# Reading a nanobody interface on elongation factor 1-beta

The nanobody in this study covered a surface of elongation factor 1-beta made mostly of beta strands, together with the target's C-terminal tail. That surface mixed hydrophobic side chains with charged ones, several of them arginines.

Target sequence: MSKVLIRIRILPTETSVDLKELASRISTALKGIADVIRTVEEPIAFGLSALIVDLVMDEREGGTYDIEQTLSSVDGIGELDIVRVSLLSGA

Starting nanobody: EVQLVESGGGQVETGGSLRLSCQASGSLSSIEFIAWFRQRPGKEREFVATIYNSPPQITYGSSVKGRFTISRDNAKSTVYLQMNSLKPEDTAVYYCYALKGDDDSWGQGTQVTVSS

Folding the sequences together gives this model.
Amino acid sequence: MSKVLIRIRILPTETSVDLKELASRISTALKGIADVIRTVEEPIAFGLSALIVDLVMDEREGGTYDIEQTLSSVDGIGELDIVRVSLLSGA
Amino acid sequence: EVQLVESGGGQVETGGSLRLSCQASGSLSSIEFIAWFRQRPGKEREFVATIYNSPPQITYGSSVKGRFTISRDNAKSTVYLQMNSLKPEDTAVYYCYALKGDDDSWGQGTQVTVSS
């Protein structure tokens, strides 16, 4: 019953999407499933940024699937990539 | 490899305060974030607070928001957790965690006991 760190990279559907509002919608959608511990905007090109989200949840089968399923209903997400899954293991 | 040493734990009465320290090897500027987790007796580790380096961002777990404050002192390579209005349910081993590049590290933990 360890924790996992999951980093996801989100491209908004369009450049007009307010990324702070998108981050708020994501945090709300994940309540009870994972703790969102960071959201940061990563510039890609002029006028377009990705949203990088770090979250922590309990280690379990289908955890990344649950994240993807939950976020599928959030307005403004154009593409979602799981870019890191790390077990939070002690040294 | 980042090494972390927690300190500042102890016993305190309900309503009291404690300040935990997490001292990191090397500069905090090289560490992506430092977080506090806690493990209550018989429970899984749970998120308490995090402080990211760049851009700076602080996040709290819902059970501690408004009562705990995370901060850092770059000169001492130390992250603090100020815990106020402590409750018996805050009794736990508190662990510091750091992410640096692809490496992560946990401290050995410090015991906090809140008596009623």

All structures and outcomes here were computed, so each change in binding is a prediction and not a measurement. Residues are numbered sequentially along each chain, without an antibody numbering scheme.

At the start, the binder's CDR1 and CDR2 gathered around target Ile37 and Arg38, while CDR3 reached target Arg84 and Leu88. Framework residues also took part. Each variant was built from, and compared with, the best design so far, called the baseline.

## 1. F33K/G101K

Binder Phe33, in CDR1, lay against target Leu5 and Ile37, and the backbone of Gly101, in CDR3, hydrogen-bonded to target Arg84. If the binder took on F33K/G101K, its predicted engagement would be severely impaired.

No reliable pose emerged. Losing an aromatic contact and adding positive charge near arginines were both plausible causes, but their effects could not be separated.

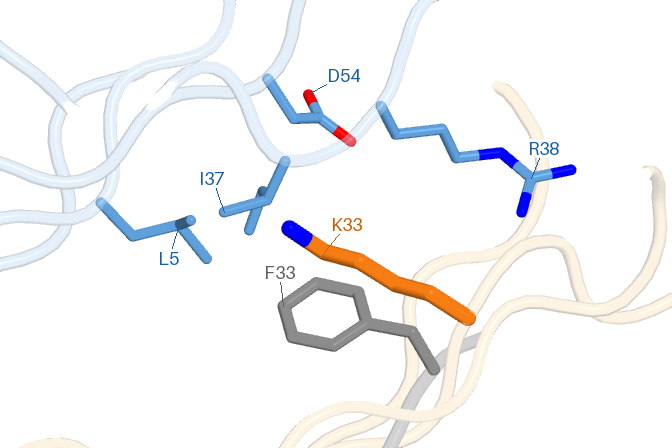
F33K near target Leu5, Ile37, Arg38 and Asp54, with the old side chain gray, the new one orange and target residues blue. Only one of the repeated predictions is pictured each time, with dashes for its possible hydrogen bonds; the text follows the consensus of the predictions, so the two can differ.

## 2. T50I

Binder Thr50, in CDR2, rested against target Ile37. Introducing T50I sharply decreased the predicted affinity.

The complex could not be modelled with confidence. Isoleucine might seem a natural partner for another isoleucine, but the site may have needed threonine's smaller size or its hydroxyl.

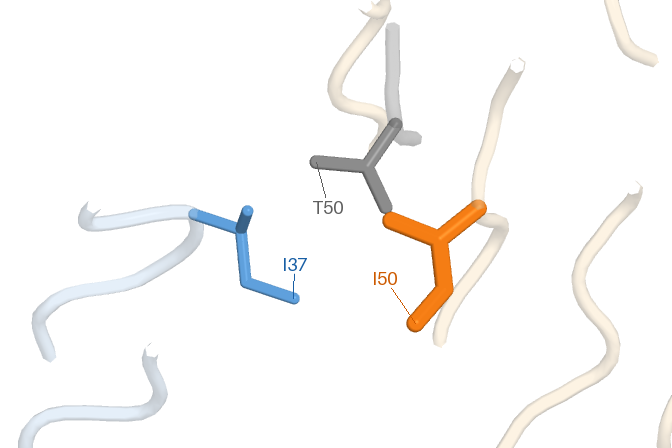
T50I beside target Ile37.

## 3. L99W

Binder Leu99, in CDR3, only grazed target Leu5 and Arg84. Applied to the baseline, L99W favored binding in the prediction.

Trp99 packed against target Leu5 and Ser86, although binder Trp106 lost contact with target Gly90. The broad indole ring probably covered surface that leucine could hardly reach. This variant became the baseline.

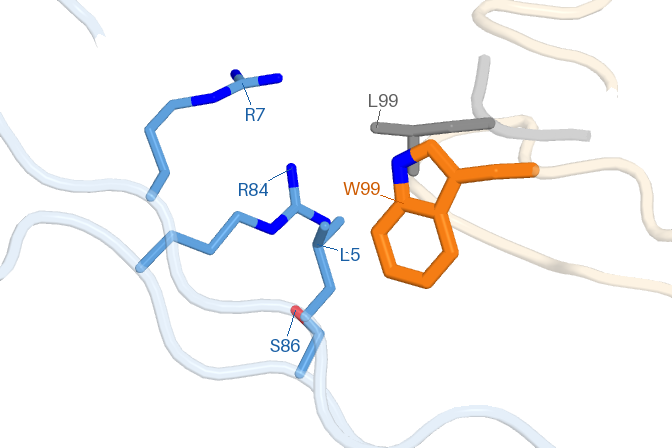
L99W among target Leu5, Arg7, Arg84 and Ser86.

## 4. S105N

Binder Ser105, in CDR3, had no lasting contact with the target. With S105N, engagement was expected to be preserved.

Asn105 found no partner either, and the return of the contact between binder Trp106 and target Gly90 brought no clear benefit. One small polar residue apparently served as well as another away from the interface. The baseline kept serine.

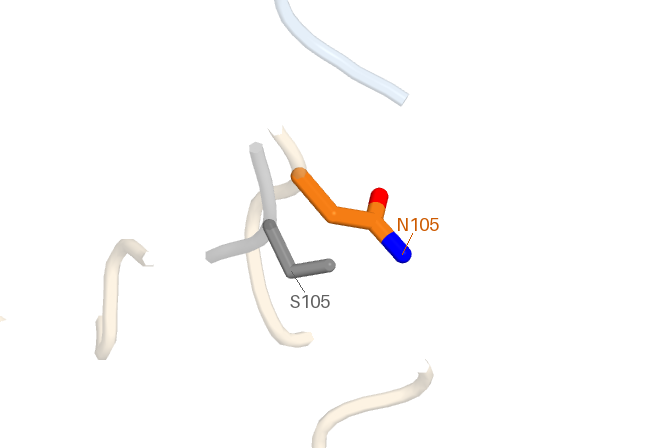
S105N, with no target residue near enough to be drawn.

## 5. Q57H

Binder Gln57, in CDR2, leaned on target Arg38 and hydrogen-bonded to the backbone of target Thr39. Introducing Q57H left the computed affinity about unchanged.

His57 still touched Arg38 but lacked the hydrogen bond, and binder Pro55 stopped packing against Arg38. The bond to Thr39 therefore seemed dispensable. The substitution was not adopted.

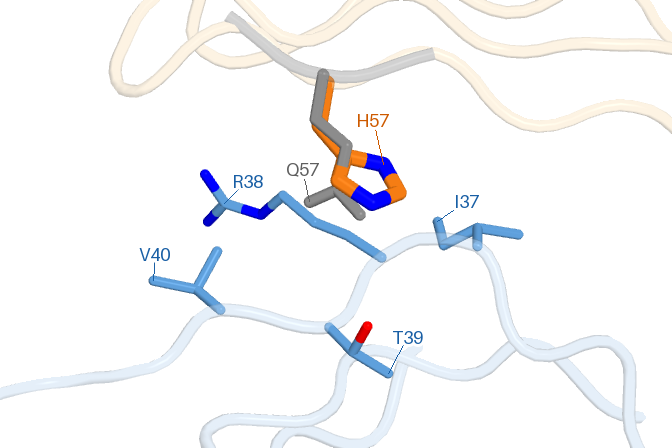
Q57H alongside target Ile37, Arg38, Thr39 and Val40.

## 6. P55Y/D104L

Binder Pro55, in CDR2, touched target Arg38 and Val40, and its backbone hydrogen-bonded to Arg38. Binder Asp104, in CDR3, sat against target Ser89 and hydrogen-bonded to both its side chain and backbone. On this baseline, P55Y/D104L was predicted to disfavor binding strongly.

The variant had no dependable pose. Tyrosine may have reshaped CDR2, and leucine's side chain cannot form hydrogen bonds, so either could have been responsible.

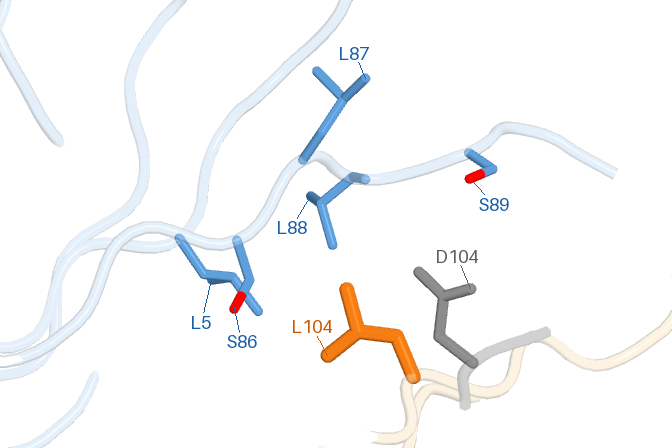
D104L near target Leu5, Ser86, Leu87, Leu88 and Ser89.

## 7. P55G

This variant changed only binder Pro55, the neighbor of target Arg38 and Val40. If the binder took on P55G, its modelled engagement would be greatly impaired.

The placement of the binder became uncertain. Proline restricts the backbone while glycine frees it, so the loop may have lost a useful shape along with the ring's contacts.

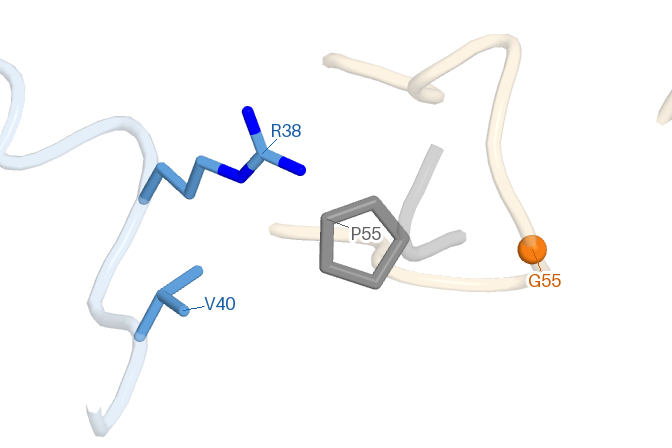
P55G laid onto the earlier design's pose, with target Arg38 and Val40.

## 8. Y52M/Y97W

Binder Tyr52, in CDR2, contacted target Ile37, Arg38 and Asp54, hydrogen-bonding to the last. Binder Tyr97, in CDR3, lay against target Leu88. Introducing Y52M/Y97W decreased the predicted affinity by a wide margin.

No trustworthy pose was found. Methionine removed a polar group beside charged target residues, and tryptophan added bulk near the tail, but neither was tested alone.

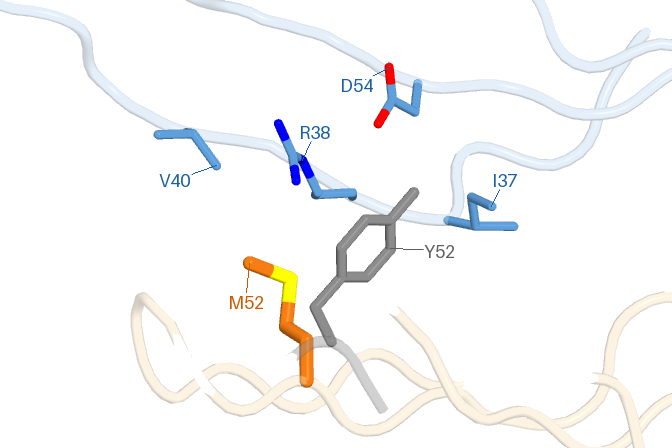
Y52M among target Ile37, Arg38, Val40 and Asp54.

## 9. P55D

Binder Pro55, still against target Arg38 and Val40, was next exchanged for an acidic residue. Applied to the baseline, P55D heavily disfavored predicted binding.

The model settled on no convincing arrangement, despite the chance of a salt bridge to Arg38. Together with the glycine result, this suggested that proline's shape mattered more here than complementary charge.

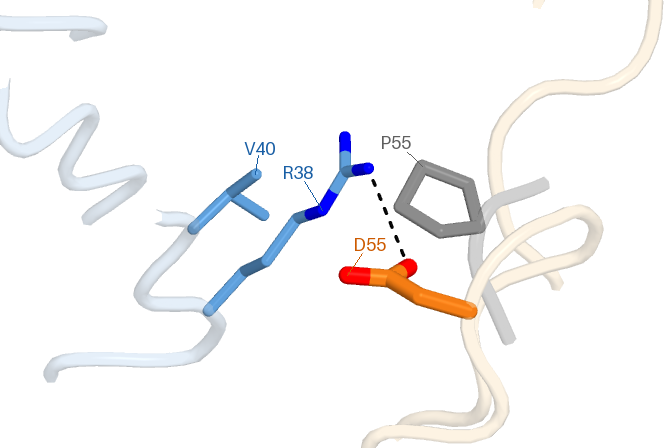
P55D laid onto the earlier design's pose, beside target Arg38 and Val40.

## 10. W99L/D104E

Binder Trp99 covered target Leu5 and Ser86, while binder Asp104 hydrogen-bonded to target Ser89. With W99L/D104E, engagement was expected to be badly impaired.

No reliable pose remained. Reverting to leucine gave up an earlier gain, but the starting design had docked with Leu99 and differed from this variant only at position 104. Glutamate's extra methylene may have pushed the carboxylate out of register with Ser89.

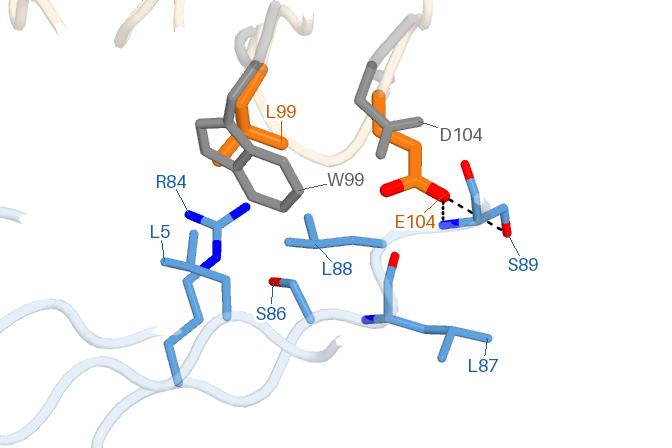
W99L/D104E with target Leu5, Arg84, Ser86, Leu87, Leu88 and Ser89.

## 11. Y97M

Binder Tyr97 rested on target Leu88. Introducing Y97M increased the predicted affinity.

Met97 only brushed Leu88, but binder Trp99 and Asp104 now both packed against it, and Asp104 gained a hydrogen bond to the backbone of target Gly90. Binder Pro55 lost contact with target Val40, and binder Trp106 lost its bond to target Ser89. The slimmer, flexible side chain probably let the tail settle against other CDR3 residues. This variant became the baseline.

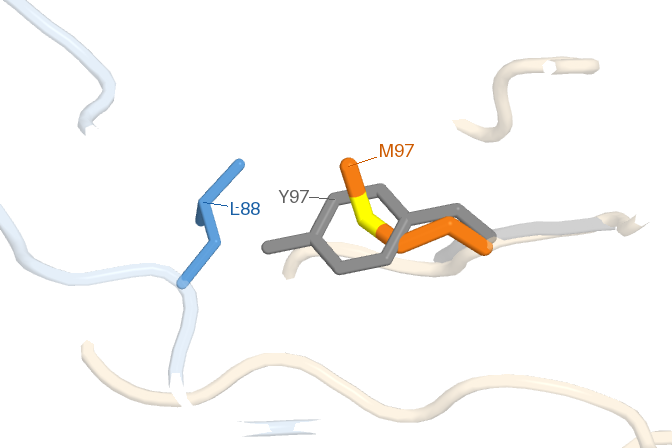
Y97M next to target Leu88.

## 12. Y52D/Q57W

Binder Tyr52 touched target Ile37 and Arg38 and hydrogen-bonded to target Asp54. Binder Gln57 contacted Arg38 and the backbone of target Thr39. Applied to the baseline, Y52D/Q57W favored binding in the model.

Asp52 formed a salt bridge with Arg38, and Trp57 spread over target Val40 and Glu41. Binder Glu32 also paired with Arg38 and no longer sat close to the like-charged Asp54. Binder Phe33 traded target Leu5 for Arg38, and binder Phe37 traded target Val56 for Ile37. Better charge pairing and broader packing may both have helped, and the two substitutions entered the baseline together.

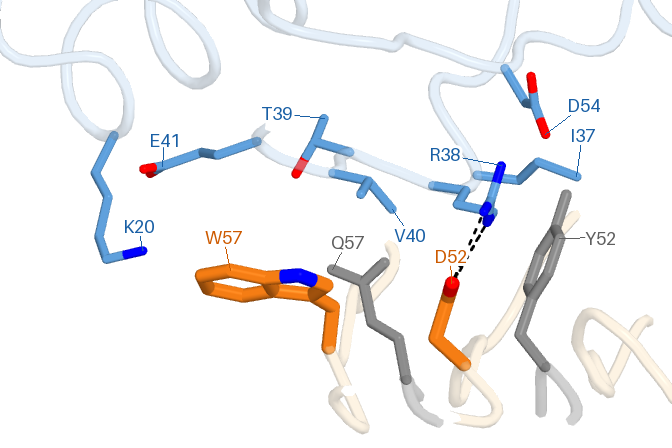
Y52D/Q57W with target Lys20, Ile37, Arg38, Thr39, Val40, Glu41 and Asp54.

## 13. T50R

Binder Thr50 now hydrogen-bonded to the backbone of target Ile37. If the binder took on T50R, its predicted engagement would be drastically impaired.

The variant could not be placed with confidence. Arginine was probably too long for the site, and it brought positive charge close to target Arg38.

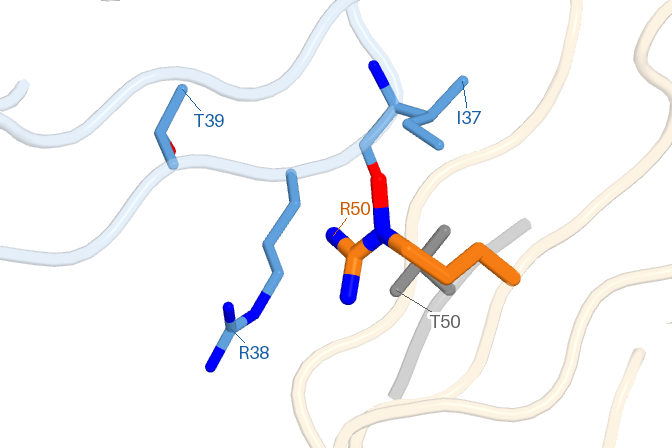
T50R near target Ile37, Arg38 and Thr39.

## 14. D104Y

Binder Asp104 touched target Leu88 and Ser89, hydrogen-bonding to the Ser89 side chain and the backbones of Ser89 and Gly90. Introducing D104Y decreased the computed affinity.

Tyr104 kept the Leu88 contact and bonded to the backbones of target Leu87 and Ser89, but lost the bonds to Gly90 and the Ser89 side chain. Elsewhere, binder Glu44 met target Met1, binder Trp106 regained its Ser89 bond, and binder Thr59 left target Arg38. The compact carboxylate seemed to suit the tail better, and Asp104 stayed.

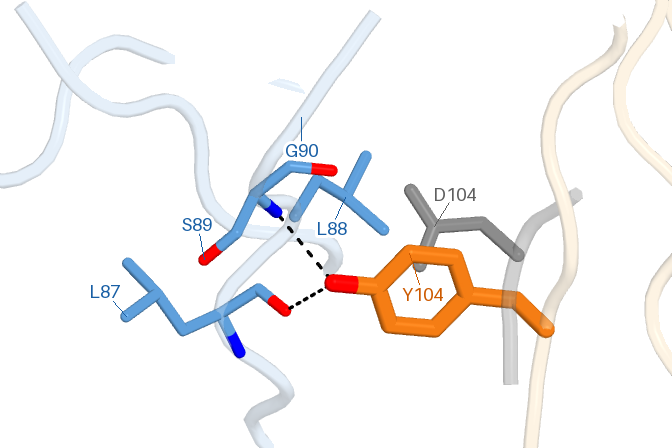
D104Y beside target Leu87, Leu88, Ser89 and Gly90.

## 15. D52Y/D104E

Binder Asp52 formed a salt bridge with target Arg38, and binder Asp104 held target Leu88, Ser89 and Gly90. On this baseline, D52Y/D104E was predicted to disfavor binding greatly.

No dependable pose was obtained. The pair removed a charge partner for Arg38 and lengthened the acid at the tail, leaving the share of each unknown.

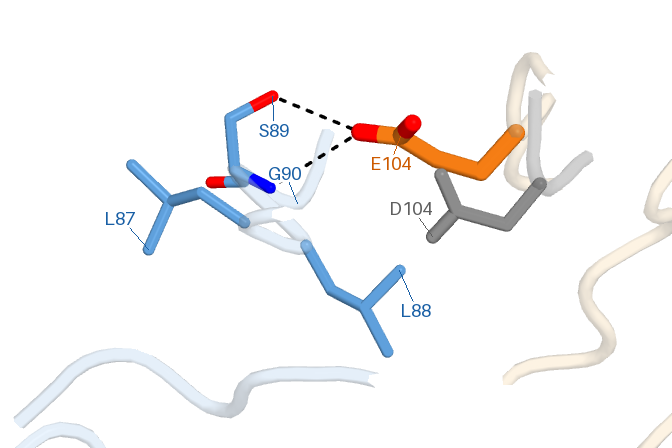
D104E beside target Leu87, Leu88, Ser89 and Gly90.

## 16. D102Q

Binder Asp102, in CDR3, lay against target Arg84 and formed a salt bridge with it. With D102Q, engagement was expected to be preserved.

Gln102 kept the packing and replaced the salt bridge with a hydrogen bond. A neutral polar partner apparently sufficed for this arginine. With no clear gain, the baseline retained aspartate.

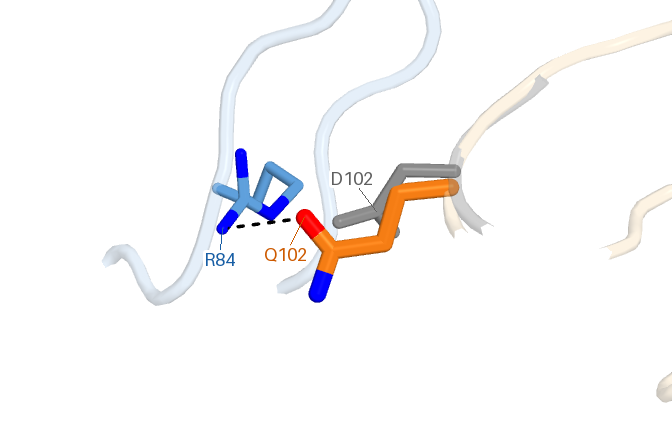
D102Q facing target Arg84.

## 17. T50I

Isoleucine was tried again on the current baseline, where binder Thr50 hydrogen-bonded to the backbone of target Ile37. Introducing T50I steeply decreased the predicted affinity.

This time a pose was available. Ile50 packed against target Ile37 and Arg38, and binder Thr59 took over the backbone bond. Binder Phe37 shifted from Ile37 to target Val56, binder Glu44 touched target Met1, and binder Trp57 lost both target Val40 and Glu41. The larger, nonpolar residue seemed to win local contacts by displacing the surrounding interface.

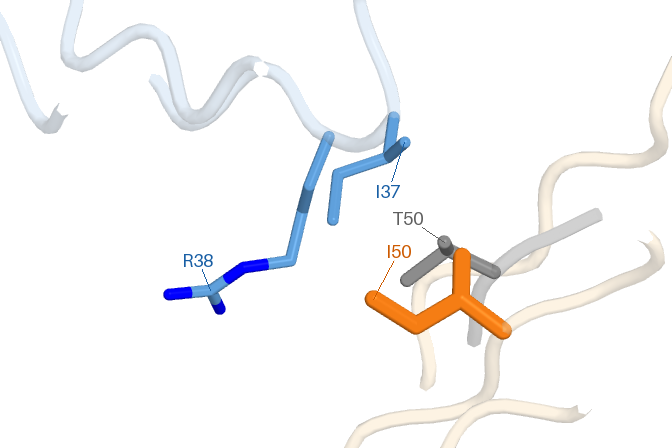
T50I against target Ile37 and Arg38.

## 18. F33A

Binder Phe33 packed against target Ile37 and Arg38. Applied to the baseline, F33A strongly disfavored modelled binding.

No convincing pose survived. Trimming the ring to a methyl group probably left a gap at the heart of the interface.

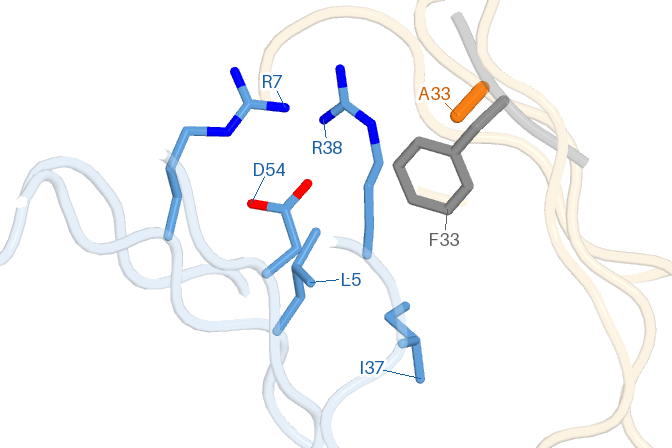
F33A among target Leu5, Arg7, Ile37, Arg38 and Asp54.

## 19. T50D/D102H

Binder Thr50 bonded to the backbone of target Ile37, and binder Asp102 paired with target Arg84. If the binder took on T50D/D102H, its predicted engagement would be severely impaired.

The pose was again uncertain. Earlier results made position 50 the likelier cause, perhaps through a charge placed beside hydrophobic Ile37, but His102 was never tested alone.

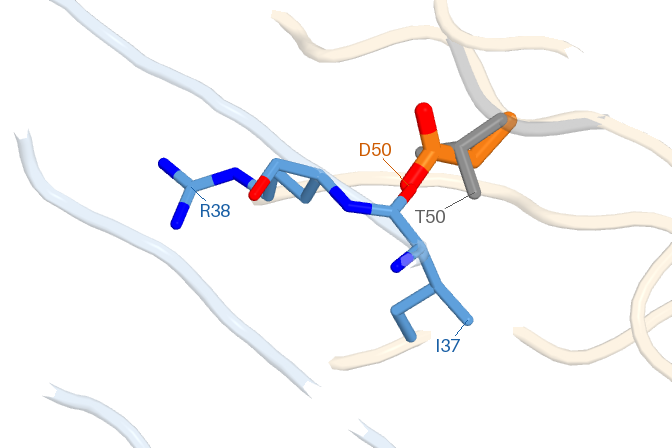
T50D laid onto the earlier design's pose, with target Ile37 and Arg38.

## The resulting design

The best design was variant 12, carrying Y52D/Q57W/Y97M/L99W. It had a confidently modelled interface and was predicted to bind far better than the starting nanobody.

Final nanobody: EVQLVESGGGQVETGGSLRLSCQASGSLSSIEFIAWFRQRPGKEREFVATIDNSPPWITYGSSVKGRFTISRDNAKSTVYLQMNSLKPEDTAVYYCMAWKGDDDSWGQGTQVTVSS

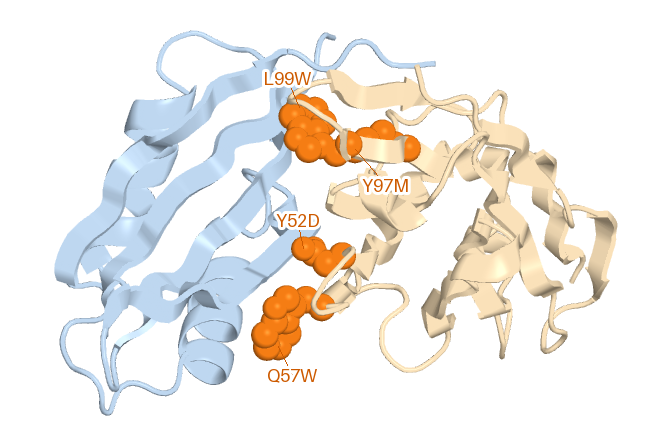
The final complex, with the target pale blue, the binder pale orange and the side chains that differ from the start as orange spheres.

## What this target wants from a binder

Around target Ile37 and Arg38, the predictions favored an aromatic ring at binder position 33 and a small, hydroxyl-bearing threonine at 50, with framework Phe37 and Phe47 adding hydrophobic cover. Binder Glu32 and Asp52 supplied acidic partners for Arg38, and binder Trp57 extended the contact to target Val40 and Glu41, although Asp52 and Trp57 were favored only as a pair.

Toward the target's tail, the predictions favored a large aromatic at binder position 99 over target Leu5, Ser86 and Leu88, a flexible methionine at 97, and a short acid at 104 to hydrogen-bond with target Ser89 and Gly90. Target Arg84 accepted either aspartate or glutamine at binder position 102.

The predictions argued against shrinking binder Phe33, putting bulk or charge at 50, lengthening Asp104, or replacing Pro55, which may have shaped CDR2 even though it had no steady target contact in the final model.